# Fitting an antibody to a GntR-family regulator

How does an antibody hold a surface where arginines and exposed acids lie beside small nonpolar side chains? Covering a charged group takes away its water, a cost that new partners have to repay, while alanine and valine offer little area to bury. That is the problem posed by our site, on a GntR-family regulatory protein from Micromonospora.

The target sequence, possibly one domain of the protein, is: MTPVPIPHSAQEIADDLTRRIGAGEFPRGARLPTYDALAVEYGSARRTVARAVDALKARGIVVGVPGSGTYVAEA

We start from an antibody Fv, a pair of heavy-chain and light-chain variable domains: VH: EVQLVQSGAEVKKPGASVKVSCKASGYTFTDSVIHWVRQAPGQGLEWIGGILPELLKTFYRRKFQGRVTMTADTSTSTVYMELSSLRSEDTAVYYCARFDDEDTDPEYWGQGTLVTVSS VL: DVQVTQSPSSLSASVGDRVTITCRSSESLSEELAKLAFSWYLHKPGKAPQLLIYEASTRASGVPDRFSGSGSGTDFTLTISSLQPEDFATYYCQQELAVKQTFGQGTKVEIK

Numbering is sequential along each chain and follows no antibody scheme. Every structure and outcome here is a computational prediction, untested by experiment.

In the starting model, the heavy chain's first two binding loops, CDR-H1 and CDR-H2, cover the target from Arg31 to Val40. CDR-H3 and the light chain meet around target Arg46, Arg47 and Arg51, and the light chain also reaches target Pro7. Each trial makes one mutation in the best design so far, which we call the reference, and is judged against it.

## The loops around target Ala45 and Arg46

Trial 1 changes light-chain Glu96 to Arg, and it is predicted to be severely damaging. In the reference, this CDR-L3 glutamate lies against target Ala45 and Arg46, making a hydrogen bond to that arginine's backbone and a salt bridge to its side chain. The mutant has no reliably modelled complex, so we can only infer that a longer, positive side chain is unwelcome beside a target arginine.

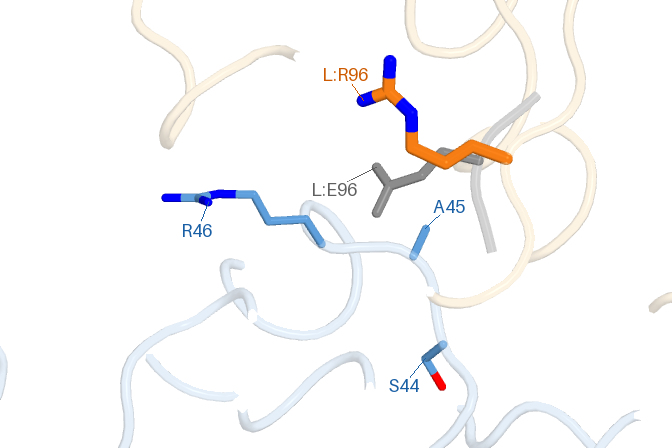
Light-chain Glu96 to Arg, with the old side chain in gray, the new one in orange, and target Ser44, Ala45 and Arg46 in blue. Only one of the repeated predictions is pictured each time, with dashes for its possible hydrogen bonds; the text follows the consensus of the predictions, so the two can differ.

In trial 2, heavy-chain Glu102 to Asp is predicted to be tolerated, with no clear gain. The CDR-H3 glutamate rests on target Tyr35 and Ala50, close to the like charge of target Asp54, whereas the shorter aspartate keeps no steady contact. Heavy-chain Asp100 loses its bonds to target Arg46 and Arg47, but heavy-chain Phe99 gains a backbone hydrogen bond to Arg46, and heavy-chain Asp101 settles against Tyr35 and Arg46. These exchanges may cancel out. We keep the glutamate.

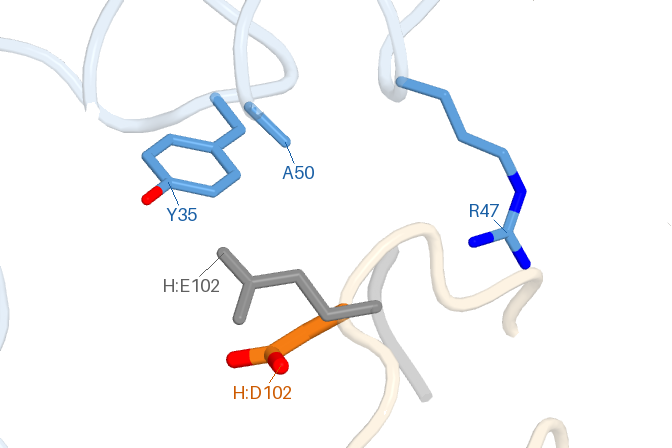
Heavy-chain Glu102 to Asp, with target Tyr35, Arg47 and Ala50.

Trial 3, light-chain Glu96 to Gln, underperforms in silico. Glutamine has nearly the same shape and can still form hydrogen bonds, but it lacks the charge to make a salt bridge with target Arg46. That suggests the charge itself matters, although the mutant complex is too uncertain to show which contacts survive.

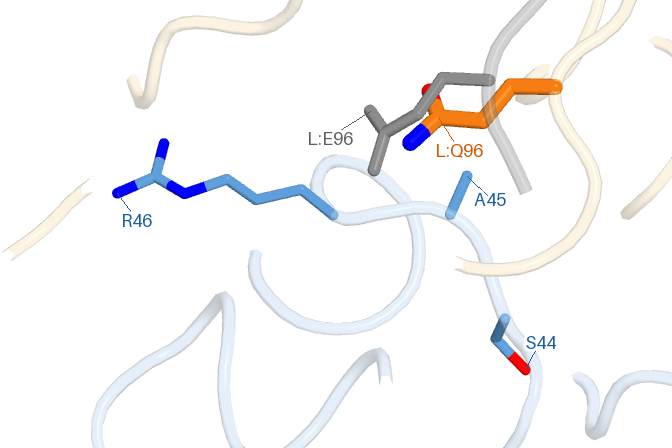
Light-chain Glu96 to Gln, beside target Ser44, Ala45 and Arg46.

Trial 4 takes light-chain Ala37 to Tyr, which is computed to be strongly unfavorable. This CDR-L1 alanine only grazes target Ala45. There may be no room for an aromatic ring, but without a dependable placement of the mutant, crowding remains a guess.

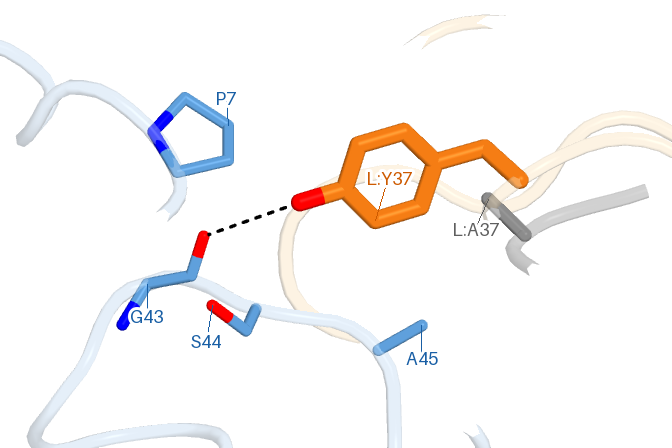
Light-chain Ala37 to Tyr, with target Pro7, Gly43, Ser44 and Ala45.

With light-chain Glu96 to Tyr, trial 5 underperforms by a wide margin in silico. No trustworthy complex emerges to compare with the glutamate's hold on target Ala45 and Arg46. Arginine, glutamine and tyrosine all remove the negative charge, and the two larger ones fare worst, so both charge and fit probably count.

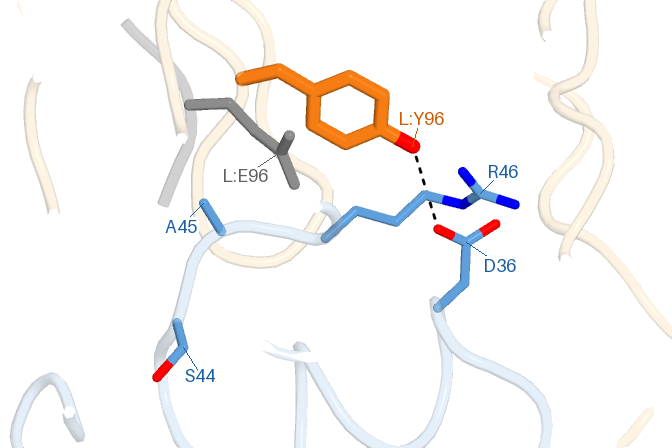
Light-chain Glu96 to Tyr, near target Asp36, Ser44, Ala45 and Arg46.

Trial 6, light-chain Ala98 to Pro, is computed to be roughly neutral. The CDR-L3 alanine touches target Gly43 and shares a backbone-to-backbone hydrogen bond with target Ser44. Proline, which has no amide hydrogen, loses that bond but lies against both residues, perhaps in compensation. The starting design remains our reference.

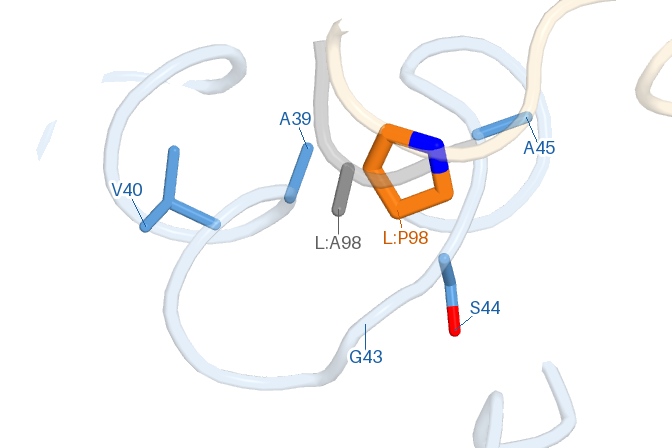
Light-chain Ala98 to Pro, with target Ala39, Val40, Gly43, Ser44 and Ala45.

## CDR-H1 beside target Asp36

In trial 7, heavy-chain Ser32 to Tyr is predicted to be tolerated, leaving the reference unchanged. Like the serine, the ring merely brushes target Asp36. Elsewhere, heavy-chain Glu54 loses its hydrogen bond to target Thr34, and heavy-chain Asp101 its salt bridge to target Arg46, at no evident cost.

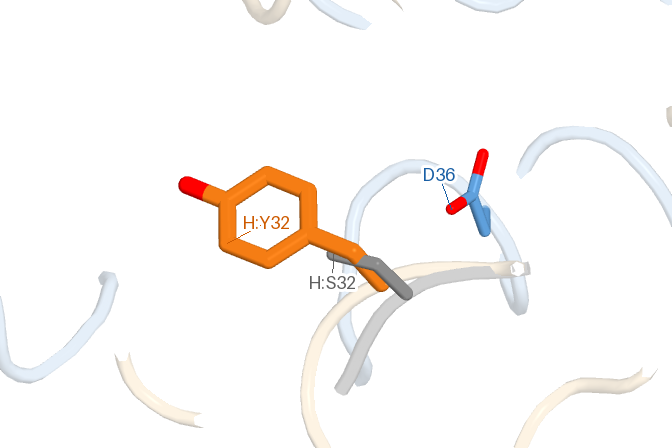
Heavy-chain Ser32 to Tyr, next to target Asp36.

Trial 8, heavy-chain Ser32 to Gly, outperforms the reference in silico. Glycine makes only glancing contact with target Asp36 and now Thr34, while heavy-chain Glu54 gains packing against Thr34. Heavy-chain Asp100 and Asp101 lose their salt bridges to target Arg47 and Arg46, respectively, so the contacts alone do not explain the gain. Glycine's backbone freedom may let the loops settle more comfortably. We carry Gly32 forward.

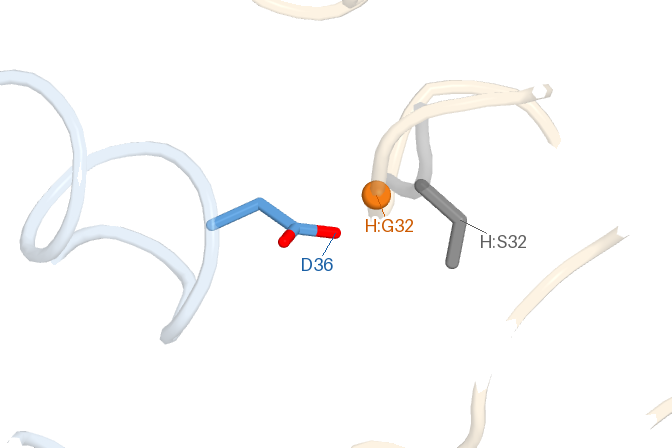
Heavy-chain Ser32 to Gly, next to target Asp36.

## The light-chain flank and CDR-H2

Trial 9 changes light-chain Glu55 to His and is computed to be unfavorable. In the reference, this CDR-L2 glutamate leans on target Arg47 and pairs with the charge of target Arg51. Histidine, usually neutral, keeps the first contact and loses the salt bridge. A new hydrogen bond from light-chain Ser39 to target Arg47 apparently does not make up the difference.

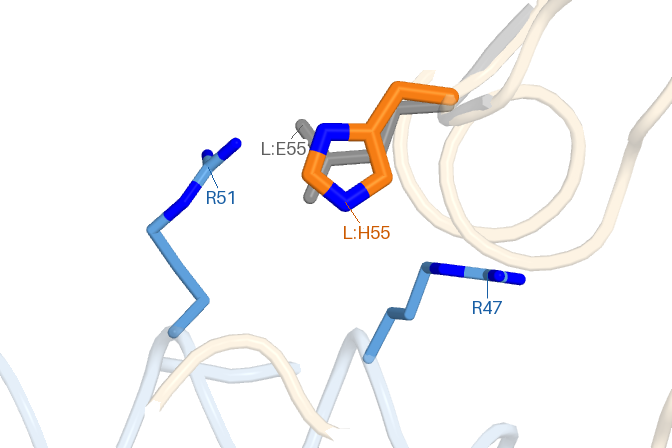
Light-chain Glu55 to His, with target Arg47 and Arg51.

Heavy-chain Glu54 to Leu, in trial 10, is predicted to be damaging. The CDR-H2 glutamate both rests against target Thr34 and hydrogen-bonds to it, whereas leucine hardly reaches it. Heavy-chain Leu52 also comes away from target Asp36, though light-chain Leu33 picks up target His8. The threonine seems better served by a polar partner.

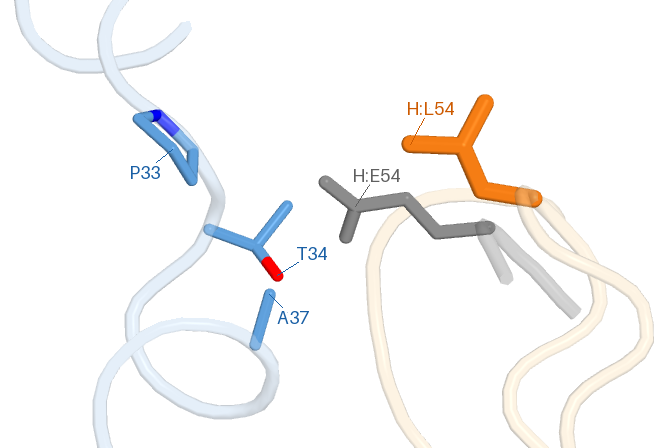
Heavy-chain Glu54 to Leu, near target Pro33, Thr34 and Ala37.

In trial 11, light-chain Leu33 to Lys underperforms in silico. The CDR-L1 leucine sits against target Pro7. Lysine keeps that contact, adds a hydrogen bond to the proline's backbone and reaches target Ser9, while heavy-chain Glu54 loses its packing on target Thr34. That loss, or the cost of partly burying a charge, may outweigh the added contacts.

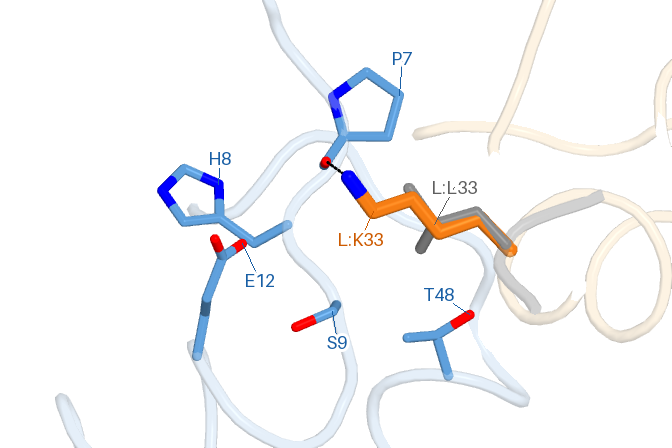
Light-chain Leu33 to Lys, with target Pro7, His8, Ser9, Glu12 and Thr48.

Trial 12, heavy-chain Leu52 to Tyr, is computed to be highly unfavorable. This CDR-H2 leucine lies across target Asp36 and Ala37, on the surface of a helix. The mutant cannot be placed with confidence, but a plausible reading is that the longer, rigid ring does not fit there.

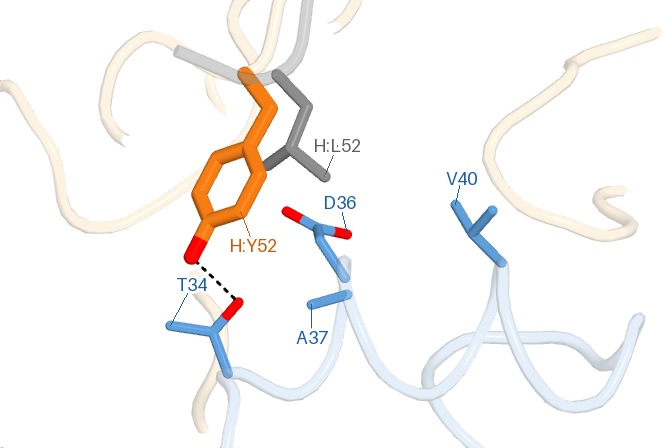
Heavy-chain Leu52 to Tyr, beside target Thr34, Asp36, Ala37 and Val40.

Changing heavy-chain Glu54 to Met in trial 13 is predicted to be damaging. Methionine is flexible and comparable in length to glutamate, yet it keeps neither the hydrogen bond nor the packing with target Thr34 and finds no other lasting contact. Together with the leucine result, this suggests that the position needs a good hydrogen-bond acceptor as well as reach.

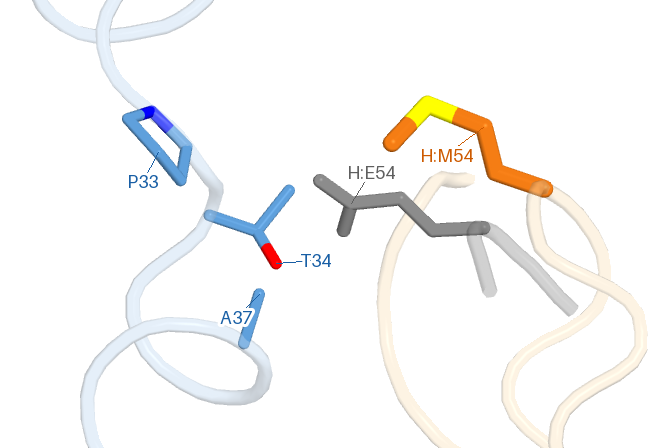
Heavy-chain Glu54 to Met, near target Pro33, Thr34 and Ala37.

## The margins of CDR-H2 and CDR-L3

Trial 14 takes heavy-chain Leu56 to Asp, and the change is computed to be favorable. Neither residue makes a steady contact with the target, so the interface offers no direct explanation. Aspartate might suit the shape or solvent exposure of CDR-H2, or complement the target's arginines from a distance. Asp56 joins Gly32 in the reference.

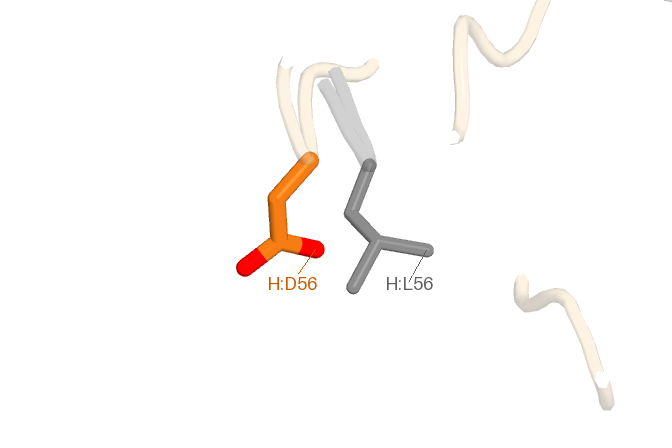
Heavy-chain Leu56 to Asp, with no target residue close enough to be drawn.

In trial 15, light-chain Gln101 to Leu is predicted to be advantageous. The CDR-L3 glutamine just skims target Arg46, and leucine has no persistent target contact. On the other chain, however, heavy-chain Asp101 now lies against target Tyr35, hydrogen-bonds to its backbone and recovers the salt bridge with target Arg46. The leucine may therefore act indirectly, by helping to position CDR-H3. We carry it forward.

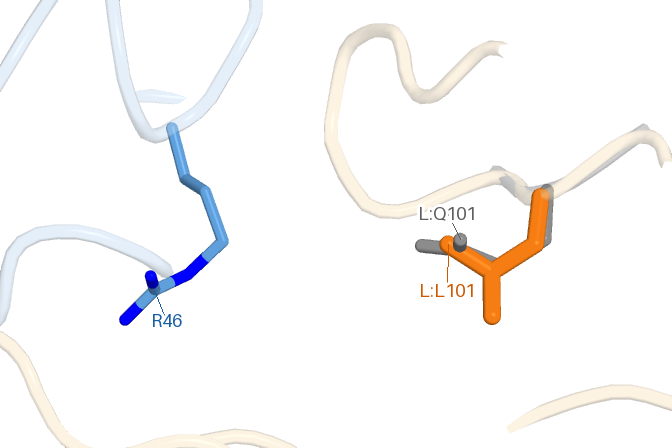
Light-chain Gln101 to Leu, with target Arg46.

## The heavy chain along the target's helices

Trial 16, heavy-chain Leu52 to Lys, underperforms badly in silico. Lysine gives up the leucine's contacts with target Asp36 and Ala37, instead touching and hydrogen-bonding to target Thr34. Heavy-chain Glu54 loses its own packing and hydrogen bonds there. New contacts form elsewhere with target Tyr35, His8 and Ser44, but do not rescue the design. Since tyrosine also fares poorly, leucine's size and nonpolar character both seem to matter.

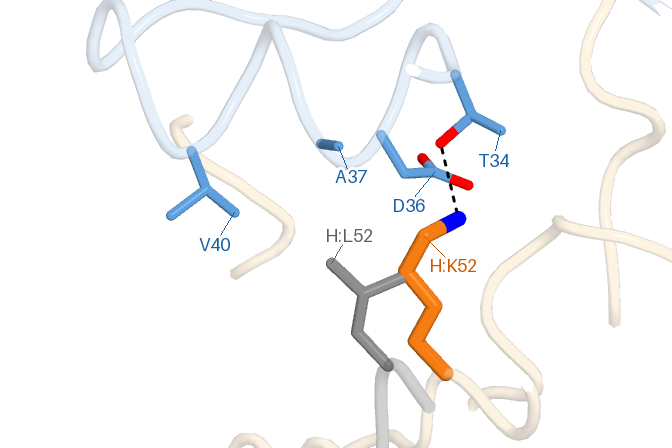
Heavy-chain Leu52 to Lys, beside target Thr34, Asp36, Ala37 and Val40.

For trial 17, heavy-chain Leu55 to Thr is predicted to be very damaging. The leucine covers target Ala37, while the shorter, more polar threonine makes no stable contact. Heavy-chain Leu52 also lifts off target Asp36 and Ala37, and heavy-chain Asp31 off target Thr34. In return, heavy-chain Glu54 gains a salt bridge to target Arg31, and light-chain Leu97 meets target Ser44. We can infer that the two CDR-H2 leucines work as one patch.

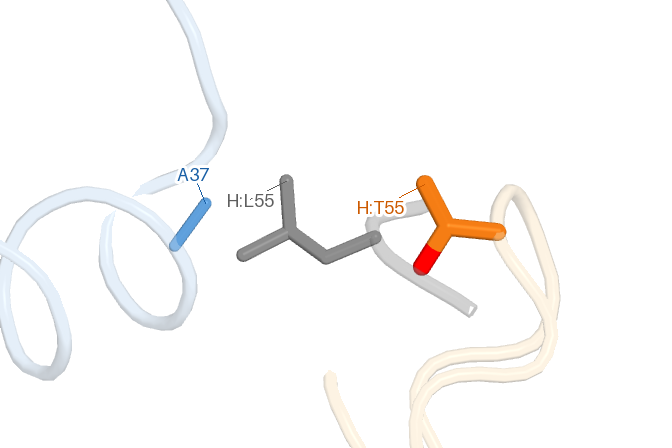
Heavy-chain Leu55 to Thr, next to target Ala37.

Trial 18 changes heavy-chain Asp103 to Arg and is computed to make little difference. The CDR-H3 aspartate forms salt bridges with target Arg47 and Arg51, whereas arginine has no settled contact. Heavy-chain Phe99 also loses its backbone hydrogen bond to target Arg46. However, light-chain Glu32 now pairs with target Arg51, and heavy-chain Asp101 touches target Thr34, which may cushion the charge reversal. The reference keeps its aspartate.

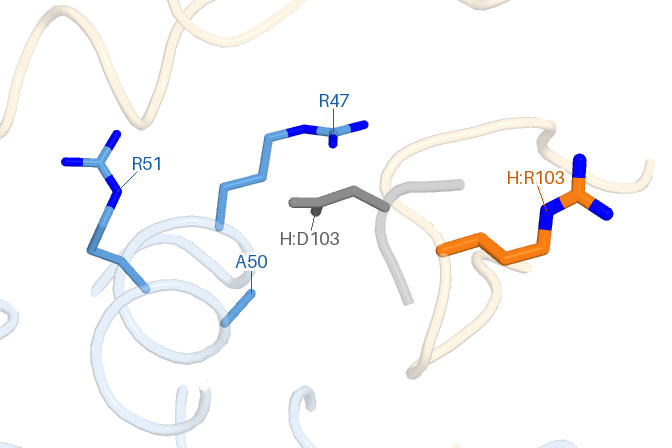
Heavy-chain Asp103 to Arg, with target Arg47, Ala50 and Arg51.

## The whole interface

The best design in this series combines heavy-chain Ser32 to Gly, heavy-chain Leu56 to Asp and light-chain Gln101 to Leu. It far outperforms the start in silico, and its interface is modelled with confidence.

Its sequence is: VH: EVQLVQSGAEVKKPGASVKVSCKASGYTFTDGVIHWVRQAPGQGLEWIGGILPELDKTFYRRKFQGRVTMTADTSTSTVYMELSSLRSEDTAVYYCARFDDEDTDPEYWGQGTLVTVSS VL: DVQVTQSPSSLSASVGDRVTITCRSSESLSEELAKLAFSWYLHKPGKAPQLLIYEASTRASGVPDRFSGSGSGTDFTLTISSLQPEDFATYYCQQELAVKLTFGQGTKVEIK

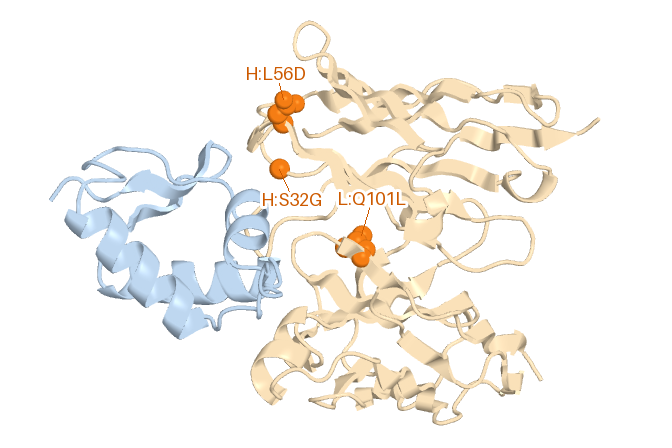
The whole final complex, with the target in pale blue, the binder in pale orange and the side chains that differ from the start as orange spheres.

So what does this target want? Around its arginines, the predictions favor acids in particular places: light-chain Glu96 against target Ala45 and Arg46, and light-chain Glu55 opposite target Arg51. In the final model, light-chain Glu96 holds the backbone of Arg46, while heavy-chain Asp101 supplies the salt bridge. The acid at heavy-chain position 103 appears replaceable.

Along the target's Thr34 to Ala37 stretch, they favor leucines at heavy-chain positions 52 and 55, with a hydrogen-bonding glutamate at 54. Against target Pro7, light-chain position 33 does better with leucine than with lysine. Where direct contact is slight or absent, they favor glycine at heavy-chain 32, aspartate at heavy-chain 56 and leucine at light-chain 101.

The changes to avoid, according to these predictions, are removing the charge at light-chain 96 or 55, putting a large ring at light-chain 37 or heavy-chain 52, making heavy-chain 54 nonpolar, and bringing charged or short polar side chains into the leucine pair that covers target Ala37.